# Exploring a nanobody against a cytochrome b5 domain

The target is a cytochrome b5 heme-binding domain-containing protein from leotiomyceta: MSLIRMMIGVDGGKCYVAIKGKVYDVTGNKAYQPGGSYHVFAGKDASRALGKTSTKPEDVQADWSDLDDKEKGVLEDWVTFFSKRYNIVGVVEGATNLG

The starting nanobody, numbered sequentially along its chain: QVQLVESGGGLVQAGGSLRLSCAASGRKYPILLAGWFRQAPGKEREFVAAIEWLAGITYYADSVKGRFTISRDNAKNTVYLQMNSLKPEDTAVYYCAASNDLTDNVGSTESYAYWGQGTQVTVSS

The two are predicted to dock like this:
């Protein structure tokens, strides 16, 4: 967790987002960099927020256990999208939200 | 595949209002950017408005700022274009567009992967 939290795109550095315990390198996408619309996800686990279709800071968390079936489907669409677009650079140590 | 279906077009007098709807259906990739373009006879397709799906941030062409409002309803997978104070020069076929990625070039047709069939808006004098 500490290393991913440092990877928030500052000064052209790496930018990582975790989803369902996997860490994705989104460095090339300006939306996740400082000032971008999705920077709230940078260095964090966005699982619940993506399932909820939300950028609210309180929704940016790993625990997605309260999602309904439609929201879980949305989260899976995001996992599929990220897996095709971004490299997986690791897994979150001690993750409990792998599904 | 995402499928986009526009509705709400029609004939309206100058100064009037119309609300266009674009229902998104299908599967696979989440929509991150939705927008409206228009094409008048003999002209190129031009940008009207766009909205970022998650953040709700909106973008407008200068020609429509203050008159048109783009919005979306996440529960209905629908994007709207409220068009007020319509002018004859707003007459065009209006197309809904969507992308499964964000770009800083929201006004370019190349930024959008999915397109609707279009709906005619005619503003009479």
């Amino acid at each position: 967790m500490s290393l991913i939290r440092m990877m928030i795109g500052v000064d052209g550095g790496k930018c990582y987002v975790a989803i369902k315990g996997k860490v994705y390198d989104v460095t090339g996408n300006k939306a996740y960099q400082p000032g971008g619309s999705y920077h709230v996800f940078a260095g964090k686990d966005a699982s619940r927020a993506l399932g909820k279709t939300s950028t609210k800071p309180e929704d940016v968390q790993a625990d997605w256990s309260d999602l309904d079936d439609k929201e879980k489907g949305v989260l899976e669409d995001w996992v599929t999208f990220f897996s095709k677009r971004y490299n997986i650079v690791g897994v979150v140590e001690g993750a409990t939200n792998l599904g | 595949q995402v499928q986009l279906v526009e509705s709400g077009g029609g004939l309206v007098q100058a100064g009037g209002s119309l609300r266009l709807s674009c229902a998104a259906s299908g599967r696979k990739y989440p929509i991150l950017l939705a927008g409206w373009f228009r094409q008048a006879p003999g002209k190129e397709r031009e940008f009207v408005a766009a909205i970022e799906w998650l953040a709700g941030i909106t973008y407008y062409a200068d020609s429509v700022k203050g008159r048109f409002t783009i919005s979306r309803d996440n529960a209905k997978n629908t994007v709207y274009l409220q068009m007020n104070s319509l002018k004859p020069e707003d007459t065009a076929v209006y197309y809904c567009a969507a992308s499964n990625d964000l770009t800083d070039n929201v006004g370019s047709t190349e930024s959008y992967a999915y397109w609707g069939q279009g709906t005619q808006v005619t503003v009479s004098s």

All structures and binding changes here are computed predictions, not laboratory measurements.

## N100Q

The binder's Asn100, in CDR3, has no defined contacts because the starting design has no reliable pose. Any predicted binding penalty from N100Q?

Result: None, and no bonus either. Gln100 only grazes the target's Phe81, and the starting design remains the parent sequence.

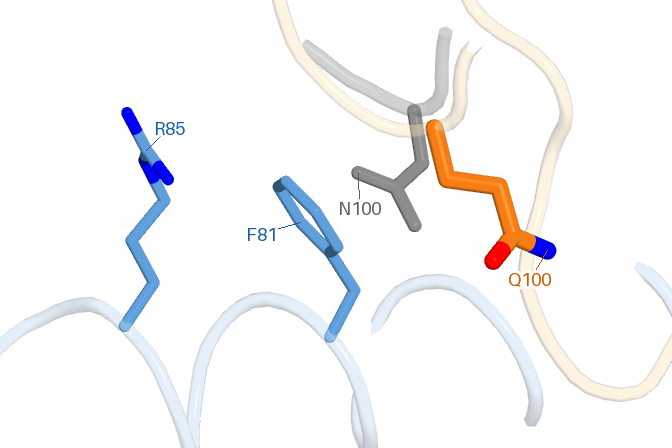
N100Q near the target's Phe81 and Arg85, with the old side chain gray, the new one orange and target residues blue. These views use one predicted model apiece and draw its polar contacts as dashes; the text goes by what most predictions agree on, which may be fewer bonds.

## Y29Q

The binder's Tyr29, in CDR1, likewise has no assignable partner. Would you expect Y29Q to loosen the hold on the target?

Result: No, the predicted hold is about the same. This variant also lacks a dependable pose, and is set aside.

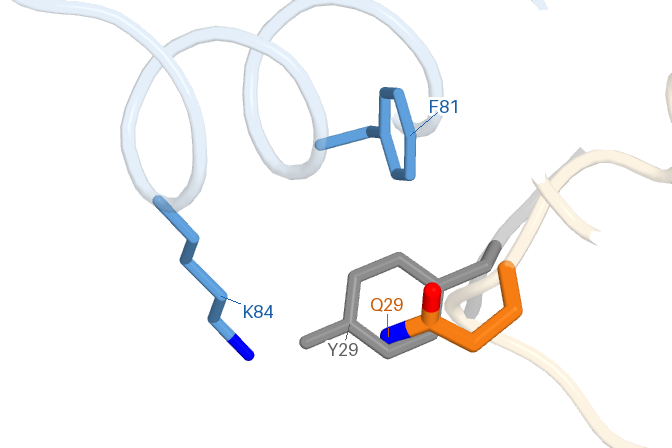
Y29Q with the target's Phe81 and Lys84.

## A55T, N100Q and D101E

The binder's Ala55 lies in CDR2, and Asn100 and Asp101 in CDR3, all without established contacts. Hypothetically, would these mutations together make binding worse or better?

Result: Better, by prediction, and this becomes the parent sequence. Glu101 rests against the target's Arg85 and forms a salt bridge with it. Thr55 brushes the target's Ser37, Tyr38 and Thr55, while Gln100 skims Phe81. Glutamate's longer reach may help, but the gain belongs to the three mutations as a group.

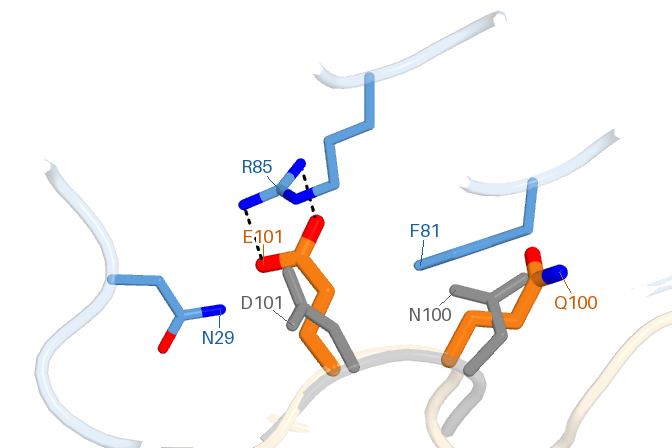
D101E and N100Q with the target's Asn29, Phe81 and Arg85.

## L54P

The binder's Leu54, in CDR2, nestles against the target's Tyr38, Phe41, Thr53 and Trp78. Is L54P positive, negative or null for predicted affinity?

Result: Strongly negative, most likely. No reliable pose remains. Proline probably cannot reach into this aromatic patch, and its ring may distort the loop.

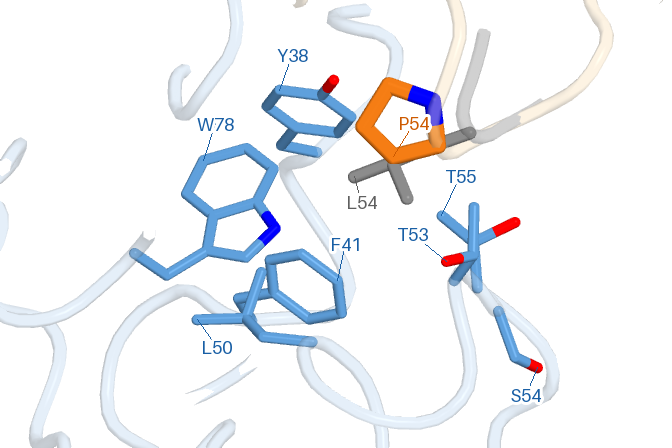
L54P with target residues including Tyr38, Phe41, Thr53 and Trp78.

## Y29Q with Thr55, Gln100 and Glu101 in place

The binder's Tyr29 now lightly touches the target's Asp77. Does Y29Q carry a predicted binding penalty here?

Result: No real penalty, and no bonus. Gln29 grazes the target's Asp77 and Lys84, while the binder's Glu101 loses its packing against Arg85. The parent sequence stays.

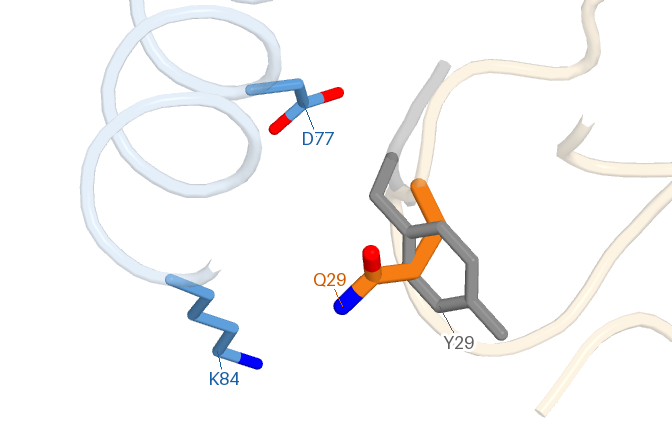
Y29Q with the target's Asp77 and Lys84.

## L32A

The binder's Leu32, in CDR1, presses against the target's Tyr38 and Trp78. Would you expect L32A to loosen the hold?

Result: No, it tightens the predicted hold greatly, and the variant becomes the parent sequence. Ala32 makes only faint contact with those rings, but the binder's Glu101 now packs against the target's Phe81. Leucine may have been propping the surfaces apart, so that trimming it lets the neighbouring loop settle.

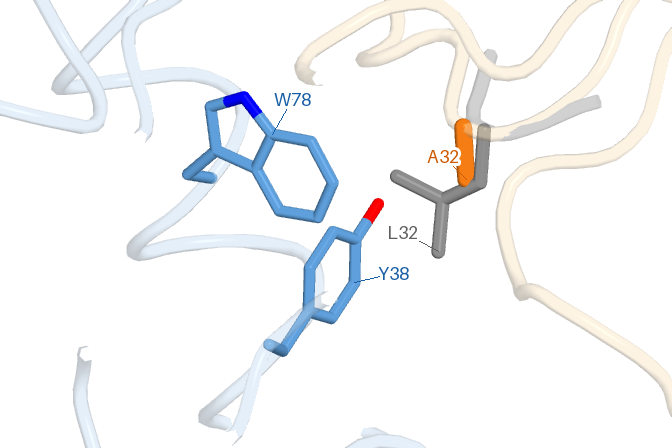
L32A with the target's Tyr38 and Trp78.

## Y29Q with Ala32 in place

The binder's Tyr29 still just brushes the target's Asp77. In this background, would Y29Q make modelled binding worse or better?

Result: Better, and Gln29 joins the parent sequence. It grazes the target's Asp77 and Lys84 as before, so these contacts do not explain the gain. A mutation's value can evidently depend on the surrounding sequence.

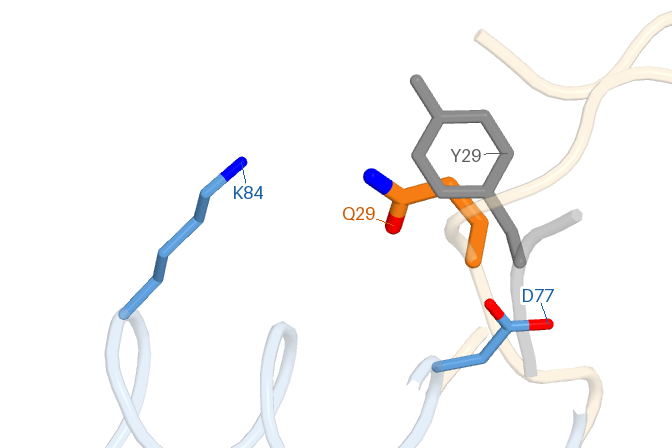
Y29Q in the Ala32 background, with the target's Asp77 and Lys84.

## T55D

The binder's Thr55 now sits against the target's own Thr55, in a loop. Rate T55D as positive, negative or null for predicted affinity.

Result: Strongly negative, most likely. Asp55 keeps that contact and adds a hydrogen bond to the target's Ser37. One hydrogen bond may not repay the cost of partly shielding a charge from water.

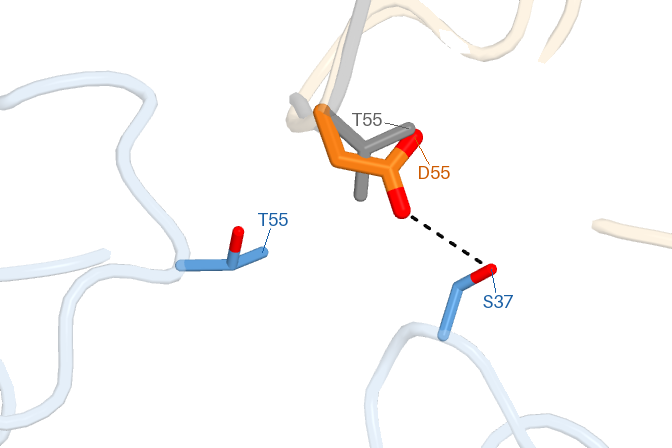
T55D with the target's Ser37 and Thr55.

## Q100W

The binder's Gln100 lies against Phe81, on a target helix. Any predicted binding penalty from Q100W?

Result: Yes, a large one. Trp100 still packs against the target's Phe81, so the contacts offer no clear cause. The bulky, rigid ring may be harder to accommodate than a slender glutamine.

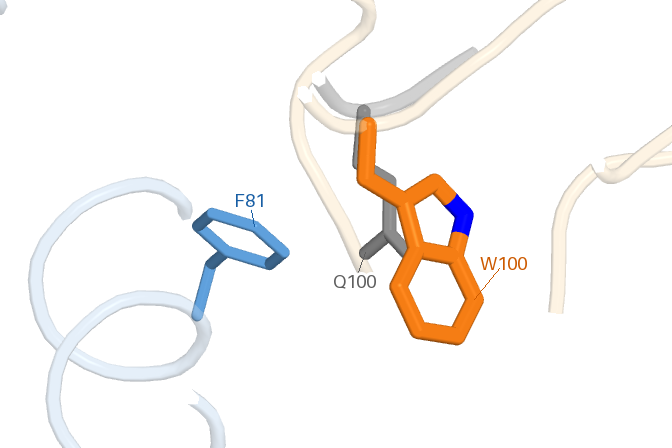
Q100W with the target's Phe81.

## L54H, L102G and D104Q

The binder's Leu54 contacts the target's Tyr38, Phe41, Thr53, Thr55 and Trp78. In CDR3, Leu102 leans on the target's Ala31 and Tyr38, and Asp104 forms a salt bridge with its Lys30. Would you expect these mutations to loosen the hold?

Result: Yes, the predicted hold loosens sharply. His54 hydrogen-bonds to the target's Tyr38 but loses Phe41 and Thr55. Gly102 only skims Ala31, and Gln104 has no steady partner. The binder's Ala32 gains packing on Tyr38, while its Thr55 loses packing on the target's Thr55. Lost nonpolar contact and the missing salt bridge could both contribute, but the blame cannot be divided.

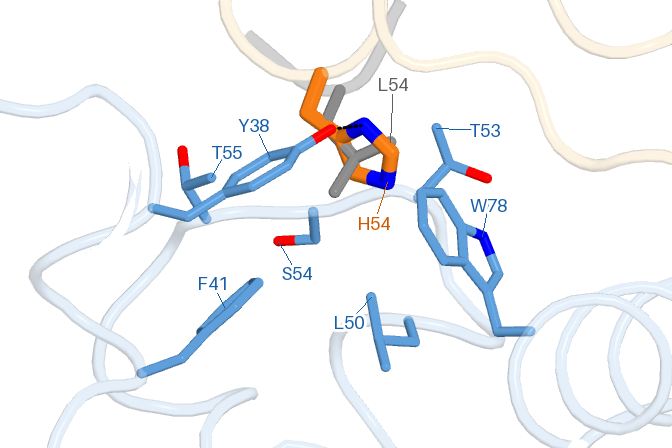
L54H with target residues including Tyr38, Phe41, Thr53 and Trp78.

## L54F

The parent sequence still has Leu54 against the target's aromatic patch and neighbouring threonines. Hypothetically, would L54F make binding worse or better?

Result: Neither, by prediction, so leucine stays. Phe54 keeps leucine's partners and also reaches the target's Leu50 and Ser54, and the binder's Glu101 gains a hydrogen bond to the target's Tyr86. However, the binder's Thr55 loses its packing, and its Arg27 approaches the target's similarly charged Lys84. The site seems to accept either large hydrophobic residue, with gains and losses perhaps cancelling.

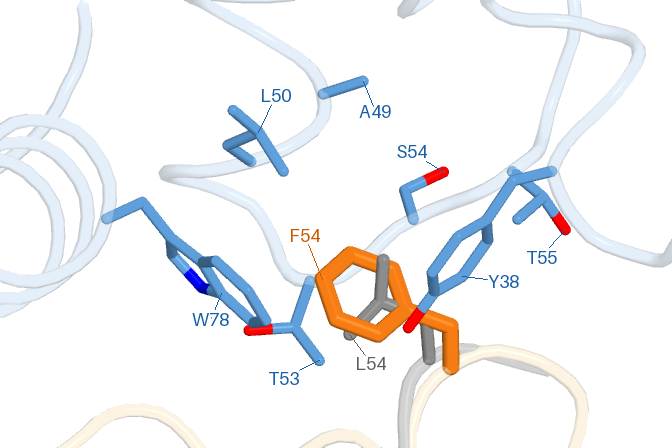
L54F with target residues including Tyr38, Leu50, Ser54 and Trp78.

## P30M, T55V and Q100N

The binder's Pro30, in CDR1, rests on the target's helical Asp77, Trp78 and Phe81. Its Thr55 meets the target's Thr55, and its Gln100 meets Phe81. Is this combination positive, negative or null for predicted affinity?

Result: Strongly negative, most likely, with no dependable pose. Methionine lacks proline's rigidity, valine lacks threonine's hydroxyl, and asparagine is shorter than glutamine. Any of these could matter.

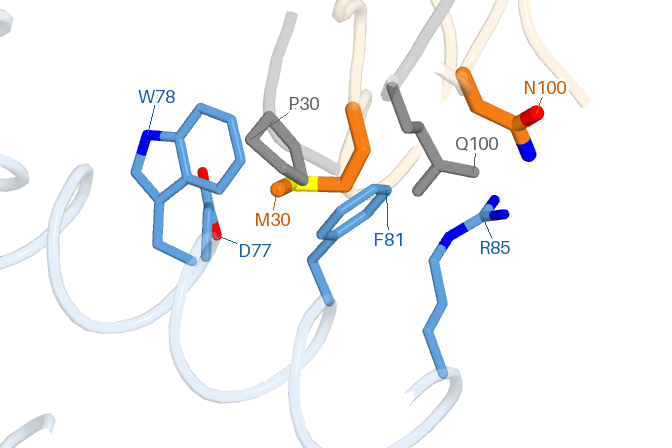
P30M and Q100N with the target's Asp77, Trp78, Phe81 and Arg85.

## K28A, P30L and T55V

The binder's Lys28, in CDR1, grazes the target's Asp77, while its Pro30 and Thr55 pack as just described. Any predicted binding penalty from these mutations?

Result: Yes, a heavy one, and the pose again becomes uncertain. Proline may be needed to shape CDR1, but both variants that replace it also carry T55V, so neither position is singled out.

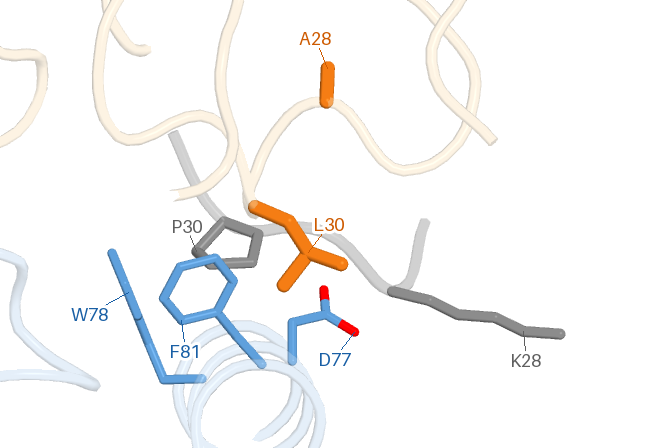
P30L and K28A with the target's Asp77, Trp78 and Phe81.

## T55F

The binder's Thr55 remains against the target's Thr55. Would you expect T55F to loosen the hold?

Result: Yes, the predicted hold is far looser, and no reliable pose emerges. The ring may be too big. Together with the aspartate variant, this suggests a site suited to a small, uncharged side chain.

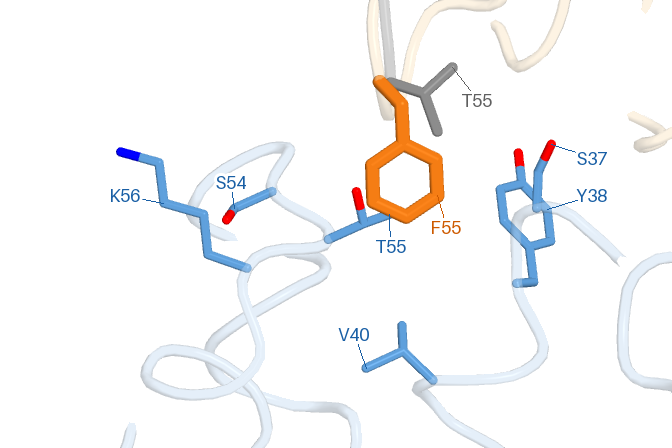
T55F laid onto the parent sequence's pose, with target residues including Ser37, Tyr38 and Thr55.

## L54G, E101D and L102F

The binder's Leu54 occupies the aromatic patch. Its Glu101 packs on the target's Phe81 and pairs with Arg85, and its Leu102 contacts Ala31 and Tyr38. Would these mutations make modelled binding worse or better?

Result: Far worse, and the variant cannot be placed with confidence. Glycine removes a hydrophobic anchor, aspartate shortens the acid's reach, and phenylalanine adds bulk. All are plausible causes, and none is isolated.

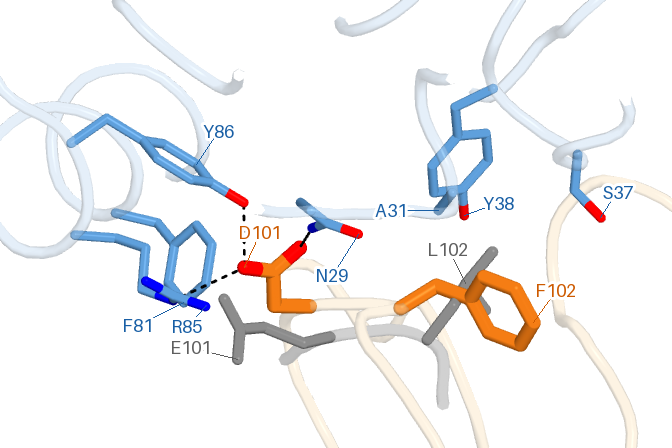
L102F and E101D with target residues including Ala31, Tyr38, Phe81 and Arg85.

## W53Q

The binder's Trp53, in CDR2, only brushes the target's Thr53. Rate W53Q as positive, negative or null for predicted affinity.

Result: Negative, most likely. Gln53 makes the same faint contact, but the binder's framework residue Asn74 loses its hydrogen bond to the target's Thr53. Tryptophan may help indirectly, by supporting the local structure.

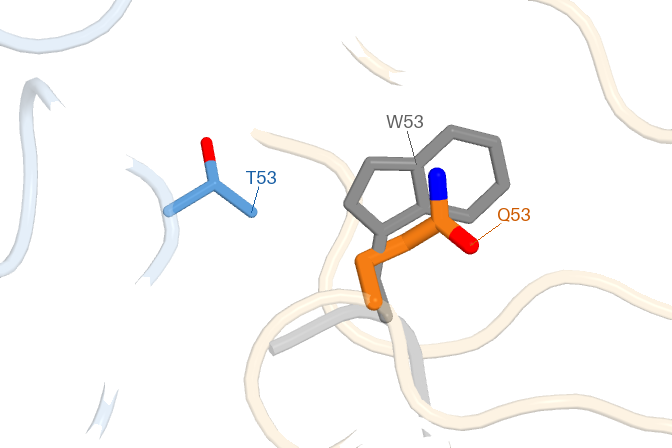
W53Q with the target's Thr53.

## W53Y

The binder's Trp53, with its light touch on the target's Thr53, is now exchanged for another aromatic residue. Any predicted binding penalty from W53Y?

Result: Yes, a large one. Tyr53 still grazes the target's Thr53, and the binder's Glu101 gains a hydrogen bond to the target's Tyr86, but the Asn74 bond is again lost. Tryptophan's particular shape seems to matter, though the contacts do not explain why tyrosine fares worse than glutamine.

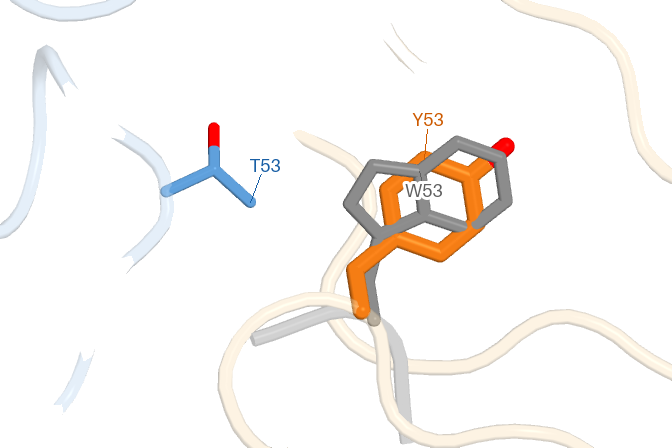
W53Y with the target's Thr53.

## What this target wants from a binder

The best design carries Y29Q, L32A, A55T, N100Q and D101E. It has a confidently modelled interface and is predicted to bind far better than the starting nanobody.

Its sequence: QVQLVESGGGLVQAGGSLRLSCAASGRKQPIALAGWFRQAPGKEREFVAAIEWLTGITYYADSVKGRFTISRDNAKNTVYLQMNSLKPEDTAVYYCAASQELTDNVGSTESYAYWGQGTQVTVSS

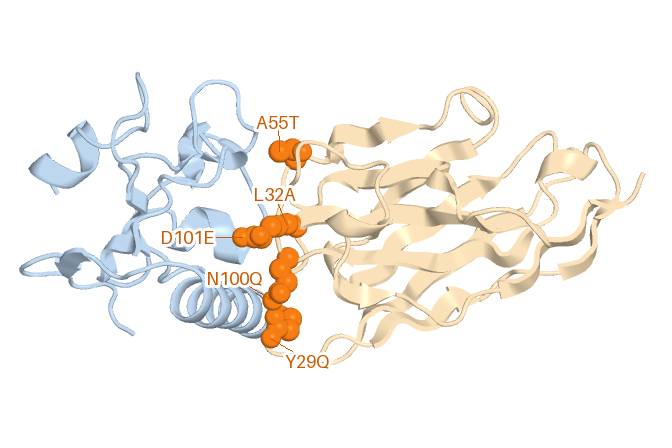
The final complex, with the target pale blue, the binder pale orange and side chains that differ from the start as orange spheres.

The predictions favor a large hydrophobic residue, leucine or phenylalanine, at binder position 54, against the target's Tyr38, Phe41 and Trp78. Nearby, they favor a small alanine at binder position 32, threonine at 55 and tryptophan at 53. Glutamine at 29 helps once Ala32 is present.

Along the target's helical Asp77, Trp78, Phe81 and Arg85, the favored design places Pro30, Gln100 and Glu101, the last forming a salt bridge with Arg85. The binder's Leu102 covers the target's Ala31 and Tyr38, and its Asp104 pairs with Lys30. Support for Pro30, Glu101, Leu102 and Asp104 comes from their contacts and from combined mutations, so their individual importance is uncertain.

Other binder residues complete the modelled interface without being tested. Glu52 hydrogen-bonds to the target's Ser37, Asn74 to its Thr53, and Asn74 and Ala75 make backbone hydrogen bonds with its Lys70.

In the binder, the predictions argue against leucine at 32, proline at 54, aspartate or phenylalanine at 55, tryptophan at 100, and glutamine or tyrosine at 53. Overall, they favor side chains that fit the available space over ones that simply add contacts.